# Nanobody variants against a Gordonia acetyl esterase/lipase

Target, an acetyl esterase/lipase from Gordonia: MRVDLVIHPDVGSPERTILHIHGGGFVFGSTRTHRFLAAQMSRACRARVVLFDYRLMPGHSIGSSIRDCMTAYEWVAATYRDSPLVLSGDSAGGNLMLTVLSRLHSDGRRLPVAAVGMSAWLDPDYQHPAGAPRDSFFSLRFARRAADLAEPRSAITPLEAALPTVPVLLQCGAEEPIGPANHALVEQLDGNGVTAELQMWERQPHVFQMLAPFTREAVAALDAVDAFLSALNQREVPTKPSAARSTPPPPGA

Starting nanobody, numbered sequentially along the chain: QVQLQESGGGLVQAGGSLRLSCTTSGFTSSINYISWFRQAPGEEREFVGRIYVALGMTRYADSVKGRFTISRDNAKNTFYLQMNSLKTEDTAVYYCAARLYTPFPDYWGQGTQVTVSS

Predicted complex (target, then binder):
Amino acid sequence: MRVDLVIHPDVGSPERTILHIHGGGFVFGSTRTHRFLAAQMSRACRARVVLFDYRLMPGHSIGSSIRDCMTAYEWVAATYRDSPLVLSGDSAGGNLMLTVLSRLHSDGRRLPVAAVGMSAWLDPDYQHPAGAPRDSFFSLRFARRAADLAEPRSAITPLEAALPTVPVLLQCGAEEPIGPANHALVEQLDGNGVTAELQMWERQPHVFQMLAPFTREAVAALDAVDAFLSALNQREVPTKPSAARSTPPPPGA
Amino acid sequence: QVQLQESGGGLVQAGGSLRLSCTTSGFTSSINYISWFRQAPGEEREFVGRIYVALGMTRYADSVKGRFTISRDNAKNTFYLQMNSLKTEDTAVYYCAARLYTPFPDYWGQGTQVTVSS
Repeated sequence: MRVDLVIHPDVGSPERTILHIHGGGFVFGSTRTHRFLAAQMSRACRARVVLFDYRLMPGHSIGSSIRDCMTAYEWVAATYRDSPLVLSGDSAGGNLMLTVLSRLHSDGRRLPVAAVGMSAWLDPDYQHPAGAPRDSFFSLRFARRAADLAEPRSAITPLEAALPTVPVLLQCGAEEPIGPANHALVEQLDGNGVTAELQMWERQPHVFQMLAPFTREAVAALDAVDAFLSALNQREVPTKPSAARSTPPPPGA
Repeated sequence: QVQLQESGGGLVQAGGSLRLSCTTSGFTSSINYISWFRQAPGEEREFVGRIYVALGMTRYADSVKGRFTISRDNAKNTFYLQMNSLKTEDTAVYYCAARLYTPFPDYWGQGTQVTVSS
């Protein structure tokens, strides 16, 4: 398994370790396709970012992809035992991220301190609401063909499995067809008392974070990841049934 | 100067309706979502509902689902909480809060009193 360790030159001593699961519809992507995103995440989040190659469909089964993600996670968790560990994923990598979280939980393994999804493709059976645009960087025709390669199909439907118990940040372009599934996840996590944040970024394409540093929105989205992770470090993460954990109104304000 | 101002509170009989407004001003960055909370005397603050500004997706607490609706005006600087089929247990001070993409914390309004009489 190829593993790339990415630490941006400006970072010095990383404050955390991010294992990033690359997207590409389960059929494309590599450490090379995501190295630039990893560098920008490293800079924004003051992190060591770990990329790895997992076996892809159709040459390998979806089960092989999942096993490789679990292997990479266990290696990172053992290698950087004293570092706060964050799991992240874009598009299909966000799908795999949820599967990894579910398996770690059921297996009683060390969980990451947080998870971050970037245009996470959480429901491959999702149908577009009537009138939704088709021509962004996310092709529904390609997505359906890629999903049809998964055997069993249930291996790529993580919303039907045990949901995360760690804090989750989800970022989507507001007009993306994958947005409603991300909203459904956040609603379920919030209902379970799990800290969850959904950000809907207007007029941004699929996995727009890959455009950093060339767009203000991509840079700002990575800064928002750092802000989310930093907020977890500064306070205890309470179990909340339905109340906000924001500061109370200031006196006389 | 960033401000949120609630208005529209008052006294209403059980079964009645009331519409609260949350007017936003001074925001230079885009708002990710607006939330409504309420707090009765001696009780903890309770989540009521949330609207994601970009596409208007909403979430509501189970206690108000089906009775309360959050919406936005055409000028996009005012958010509404429409409260129907009001119950005495809906009596509280209602607050709106804005969440930007970064950083925490939320920005809060001053609150508006809603009193539901039997």

All structures and outcomes here came from computational predictions, not from measurements.

## Round 1: R99K and T102F

When the binder took on R99K and T102F in CDR3, its predicted engagement with the target was impaired. Arg99 had formed a salt bridge with target Glu197, whereas lysine hydrogen-bonded to the backbone of target Leu198. Thr102 had rested against the target's helical Ala224 and Ala227; phenylalanine kept Ala224 and reached the strand at Gln199 to Trp201.

The binder shifted, gaining some contacts but losing hydrogen bonds from its Asn32 and Tyr33. Neither mutation could be blamed alone, and the starting design remained the baseline.

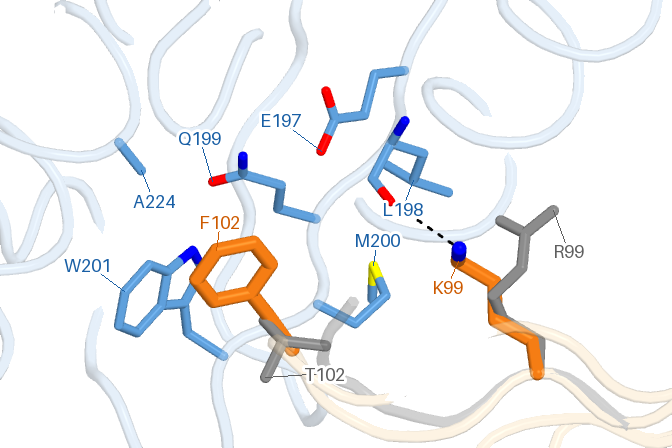
R99K and T102F near target Glu197 to Trp201 and Ala224, with the old binder laid onto the new pose (old side chains gray, new ones orange, target residues blue). In every panel, a dashed line is a polar contact in that particular model; the discussion ignores those that don't recur across predictions.

## Round 2: M57T

For M57T in CDR2, the prediction was much weaker binding than the baseline. Met57 had lain against target His183 and Met200, and the variant could not be placed reliably. Short, branched threonine probably could not span the surface that flexible methionine covered, so Met57 stayed.

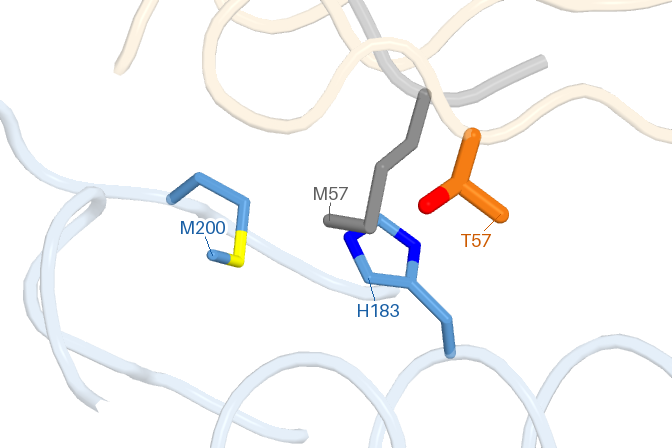
M57T beside target His183 and Met200.

## Round 3: T102Y and D106N

Together, T102Y and D106N in CDR3 sharply lowered predicted affinity. Thr102 had touched target Ala224 and Ala227, while Asp106 had no consistent partner. No dependable complex emerged, and both mutations were dropped. An aromatic ring may have been too bulky at position 102, as in round 1, but neither round tested it alone.

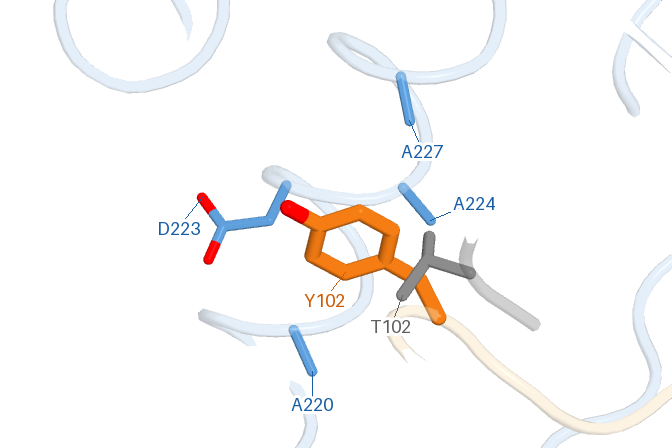
T102Y near target Ala220, Asp223, Ala224 and Ala227.

## Round 4: R50Y

Relative to the baseline, R50Y in CDR2 was predicted to strongly disfavor complex formation. Arg50 had only grazed target Asp190, and the variant had no trustworthy placement, so the contacts explained little. Positive charge may have mattered near the target's acidic Glu187 and Asp190. Arginine was kept.

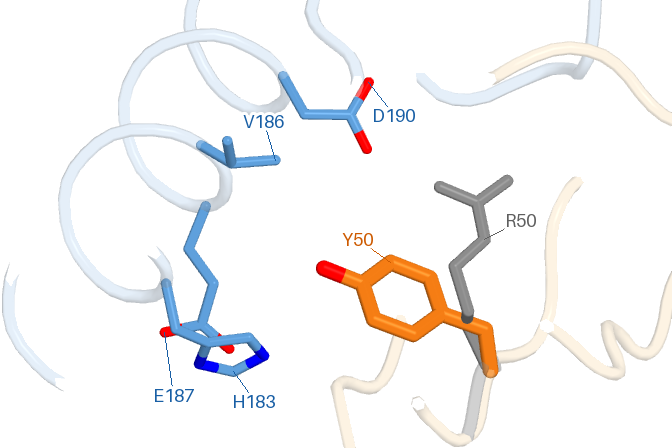
R50Y laid onto the earlier pose, near target His183, Val186, Glu187 and Asp190.

## Round 5: Y33A and L55V

The computed change in binding for Y33A and L55V was a decrease. In CDR1, Tyr33 had pressed against and hydrogen-bonded to target Glu197. Alanine did neither, and binder Arg99 also lost its salt bridge there. In CDR2, Val55 kept leucine's contact with target Ala174 and added Met200. The losses around Glu197 seemed the likelier cause, though the mutations were not separated. Neither was retained.

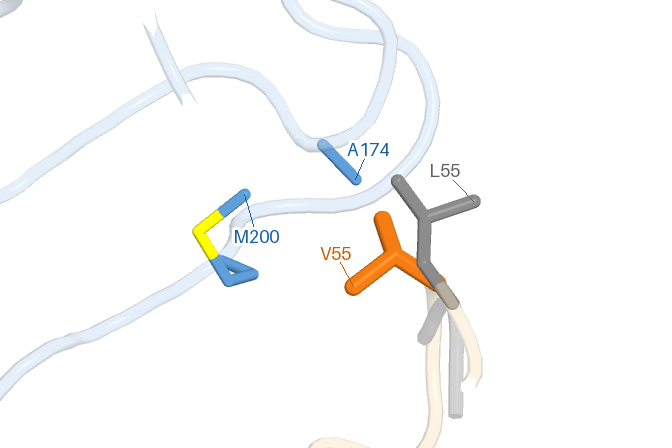
L55V beside target Ala174 and Met200.

## Round 6: Y33M and Y101K

With Y33M and Y101K, the binder was expected to engage the target far less well. Tyr33 had bonded to target Glu197, and Tyr101 in CDR3 had lain along target Gln199, Met200 and Trp201. The variant gave no reliable structure and was set aside. Losing a hydroxyl at 33, introducing a charge at 101, or both could have been responsible.

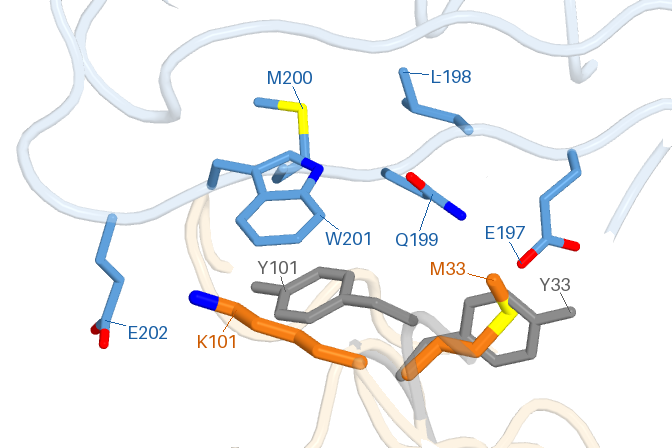
Y33M and Y101K laid onto the earlier pose, along target Glu197 to Glu202.

## Round 7: R99N

The call for R99N was greatly weakened predicted binding. Arg99 had paired with target Glu197, and the variant's position was uncertain. Asparagine, short and neutral, could not supply that salt bridge, which plausibly explained the drop. The baseline stood.

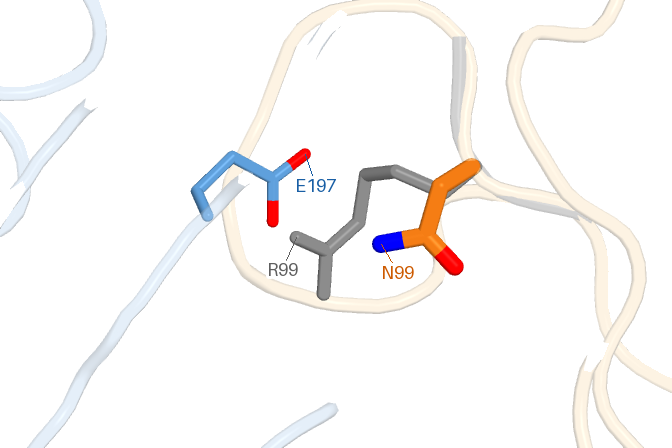
R99N laid onto the earlier pose, with target Glu197.

## Round 8: L55S and Y101I

L55S and Y101I raised the binder's predicted affinity. Leu55 had rested on target Ala174, while serine only brushed Ala174 and Met200. Ile101 kept the backbone hydrogen bond to target Gln199 and the packing against Gln199 and Trp201, but gave up tyrosine's contacts with Met200, including a hydrogen bond.

These contacts did not explain the gain. A compact hydrophobic side chain may have suited the strand, but neither mutation was tested alone. Both entered the new baseline.

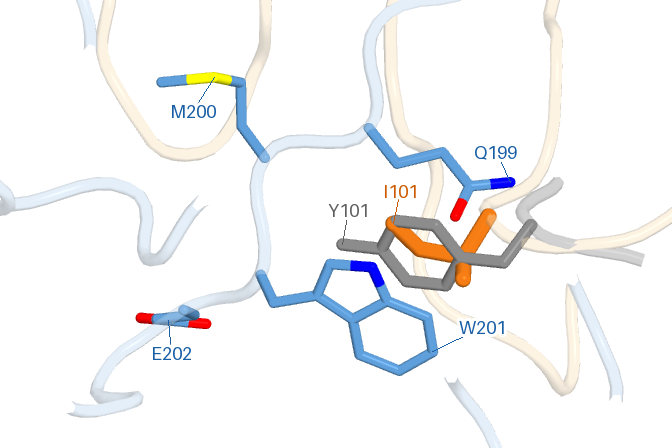
Y101I beside target Gln199, Met200, Trp201 and Glu202.

## Round 9: N32F and P105F

Against this baseline, N32F and P105F strongly disfavored the modelled complex. Asn32 in CDR1 had hydrogen-bonded to the backbone of target Leu198 and Met200. Phenylalanine, whose side chain cannot make those bonds, leaned on His183 and Leu198 with the binder in a different orientation. Position 105 in CDR3 had no stable contact before or after, so suspicion fell on N32F, without proof. Both were discarded.

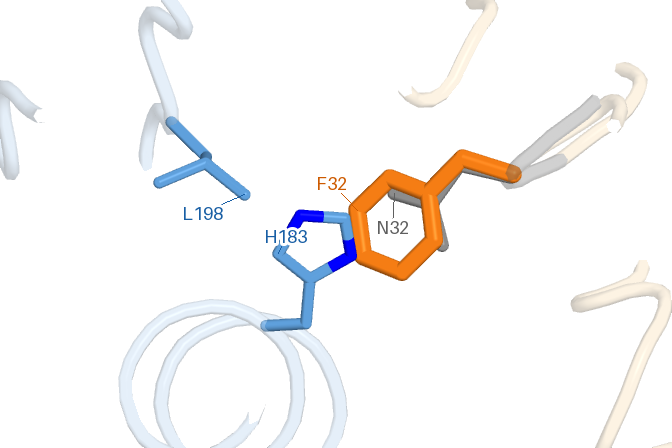
N32F near target His183 and Leu198, with the old binder laid onto the new pose.

## Round 10: A54M

For A54M in CDR2, computed binding showed a large decrease. Ala54 had skimmed target Ala174, Met200 and Glu202, whereas methionine settled against Glu202 alone. A long nonpolar chain may have fitted poorly beside this acidic loop residue, although the contacts hardly accounted for so large an effect. Alanine stayed.

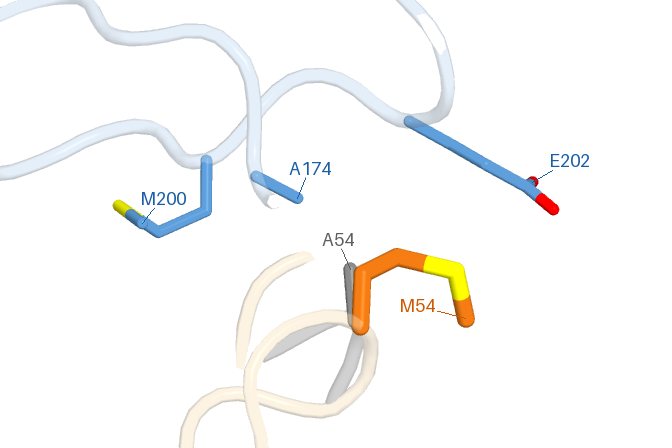
A54M near target Ala174, Met200 and Glu202.

## Round 11: M57N and Y107T

Once the binder carried M57N and Y107T, its predicted engagement was severely impaired. Met57 had covered Gly179, Pro180 and His183 on a target helix, while Tyr107 in CDR3 had no lasting contact. The variant lacked a credible placement and was dropped. The result echoed round 2, suggesting a need for methionine's nonpolar reach, though Y107T could have contributed.

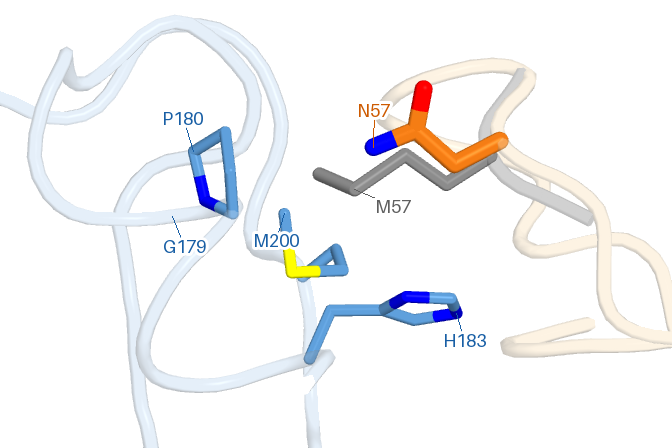
M57N laid onto the earlier pose, near target Gly179, Pro180, His183 and Met200.

## Round 12: R99S

R99S drew a prediction of far weaker binding than the baseline. Serine could not replace arginine's salt bridge to target Glu197, and no convincing complex formed in the model. As with asparagine, lost charge and length were the likely reasons. Arg99 remained.

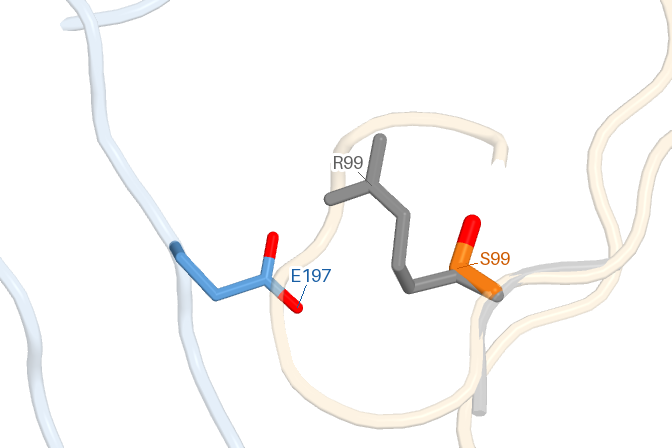
R99S laid onto the earlier pose, with target Glu197.

## Round 13: R59H

The effect of R59H in CDR2 was to raise predicted affinity. Arg59 had simply lain against target Glu187; histidine kept that contact and added a hydrogen bond. Binder Arg50 also gained a salt bridge to Glu187. The smaller, largely neutral ring may have made room for Arg50 and eased repulsion between positive charges. R59H joined the baseline.

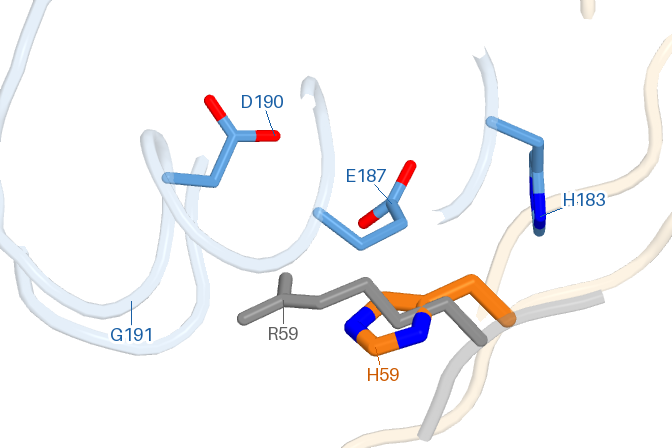
R59H near target His183, Glu187, Asp190 and Gly191.

## Round 14: Y33N and S55L

Compared with the updated baseline, Y33N and S55L were predicted to make complex formation much less favorable. Asn33 lost tyrosine's hold on target Glu197 and scarcely reached Leu198. Ser55 had by now packed against target Ala174 and Met200, while leucine met only Ala174.

The binder shifted, and although its His59 gained target Asp190, its Arg50 lost the bridge to Glu187. Removing Tyr33 was a plausible cause, as in rounds 5 and 6, but was never isolated. Neither mutation was kept.

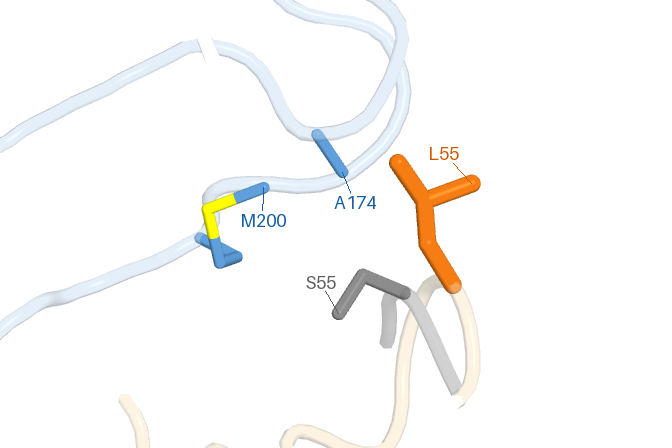
S55L beside target Ala174 and Met200.

## Round 15: R99H

R99H registered a decrease in computed binding. Arg99 had bridged to target Glu197, hydrogen-bonded to the backbone of Thr239 and touched Lys240. Histidine held none of these. The binder shifted, and its Tyr33, Met57 and Phe104 lost contacts too. Histidine probably lacked the necessary reach and steady charge, so arginine was retained.

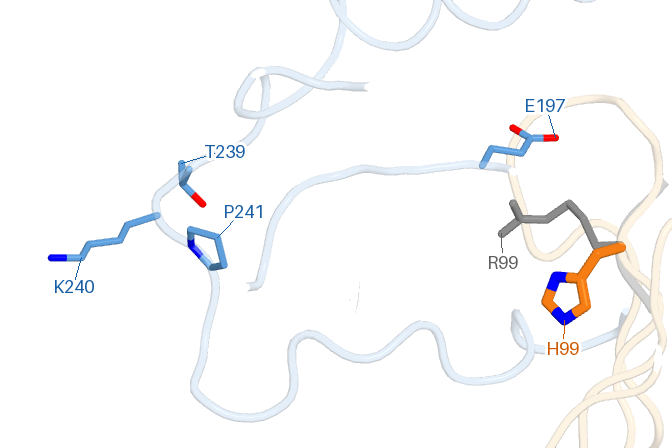
R99H near target Glu197, Thr239, Lys240 and Pro241.

## The design with L55S, R59H and Y101I

The top-ranked variant carried L55S, R59H and Y101I. Its predicted binding was far better than the starting design's, and its interface was modelled with confidence.

Final sequence: QVQLQESGGGLVQAGGSLRLSCTTSGFTSSINYISWFRQAPGEEREFVGRIYVASGMTHYADSVKGRFTISRDNAKNTFYLQMNSLKTEDTAVYYCAARLITPFPDYWGQGTQVTVSS

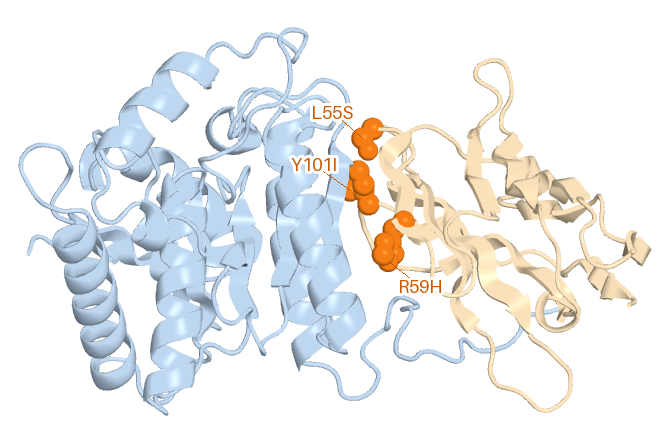
The final complex, with the target pale blue, the binder pale orange and the side chains from L55S, R59H and Y101I as orange spheres.

## What the target wanted from a binder

The predictions favored a polar grip on the target strand from Glu197 to Trp201. Binder Arg99 supplied a long, positive side chain for Glu197, Tyr33 added a ring and a hydroxyl, and Asn32 bonded to the strand's backbone. Hydrophobic Ile101 lay against target Gln199 and Trp201, and was favored jointly with small Ser55.

On the target helix around His183 and Glu187, the predictions favored long, nonpolar Met57, positive Arg50 and hydrogen-bonding His59 in the binder. Elsewhere they favored keeping Ala54 small.

Single mutations argued against replacing Arg99 or Arg50, shortening Met57 or enlarging Ala54. Paired mutations suggested, less firmly, that removing Tyr33 or placing aromatic rings at binder positions 32 and 102 was also best avoided.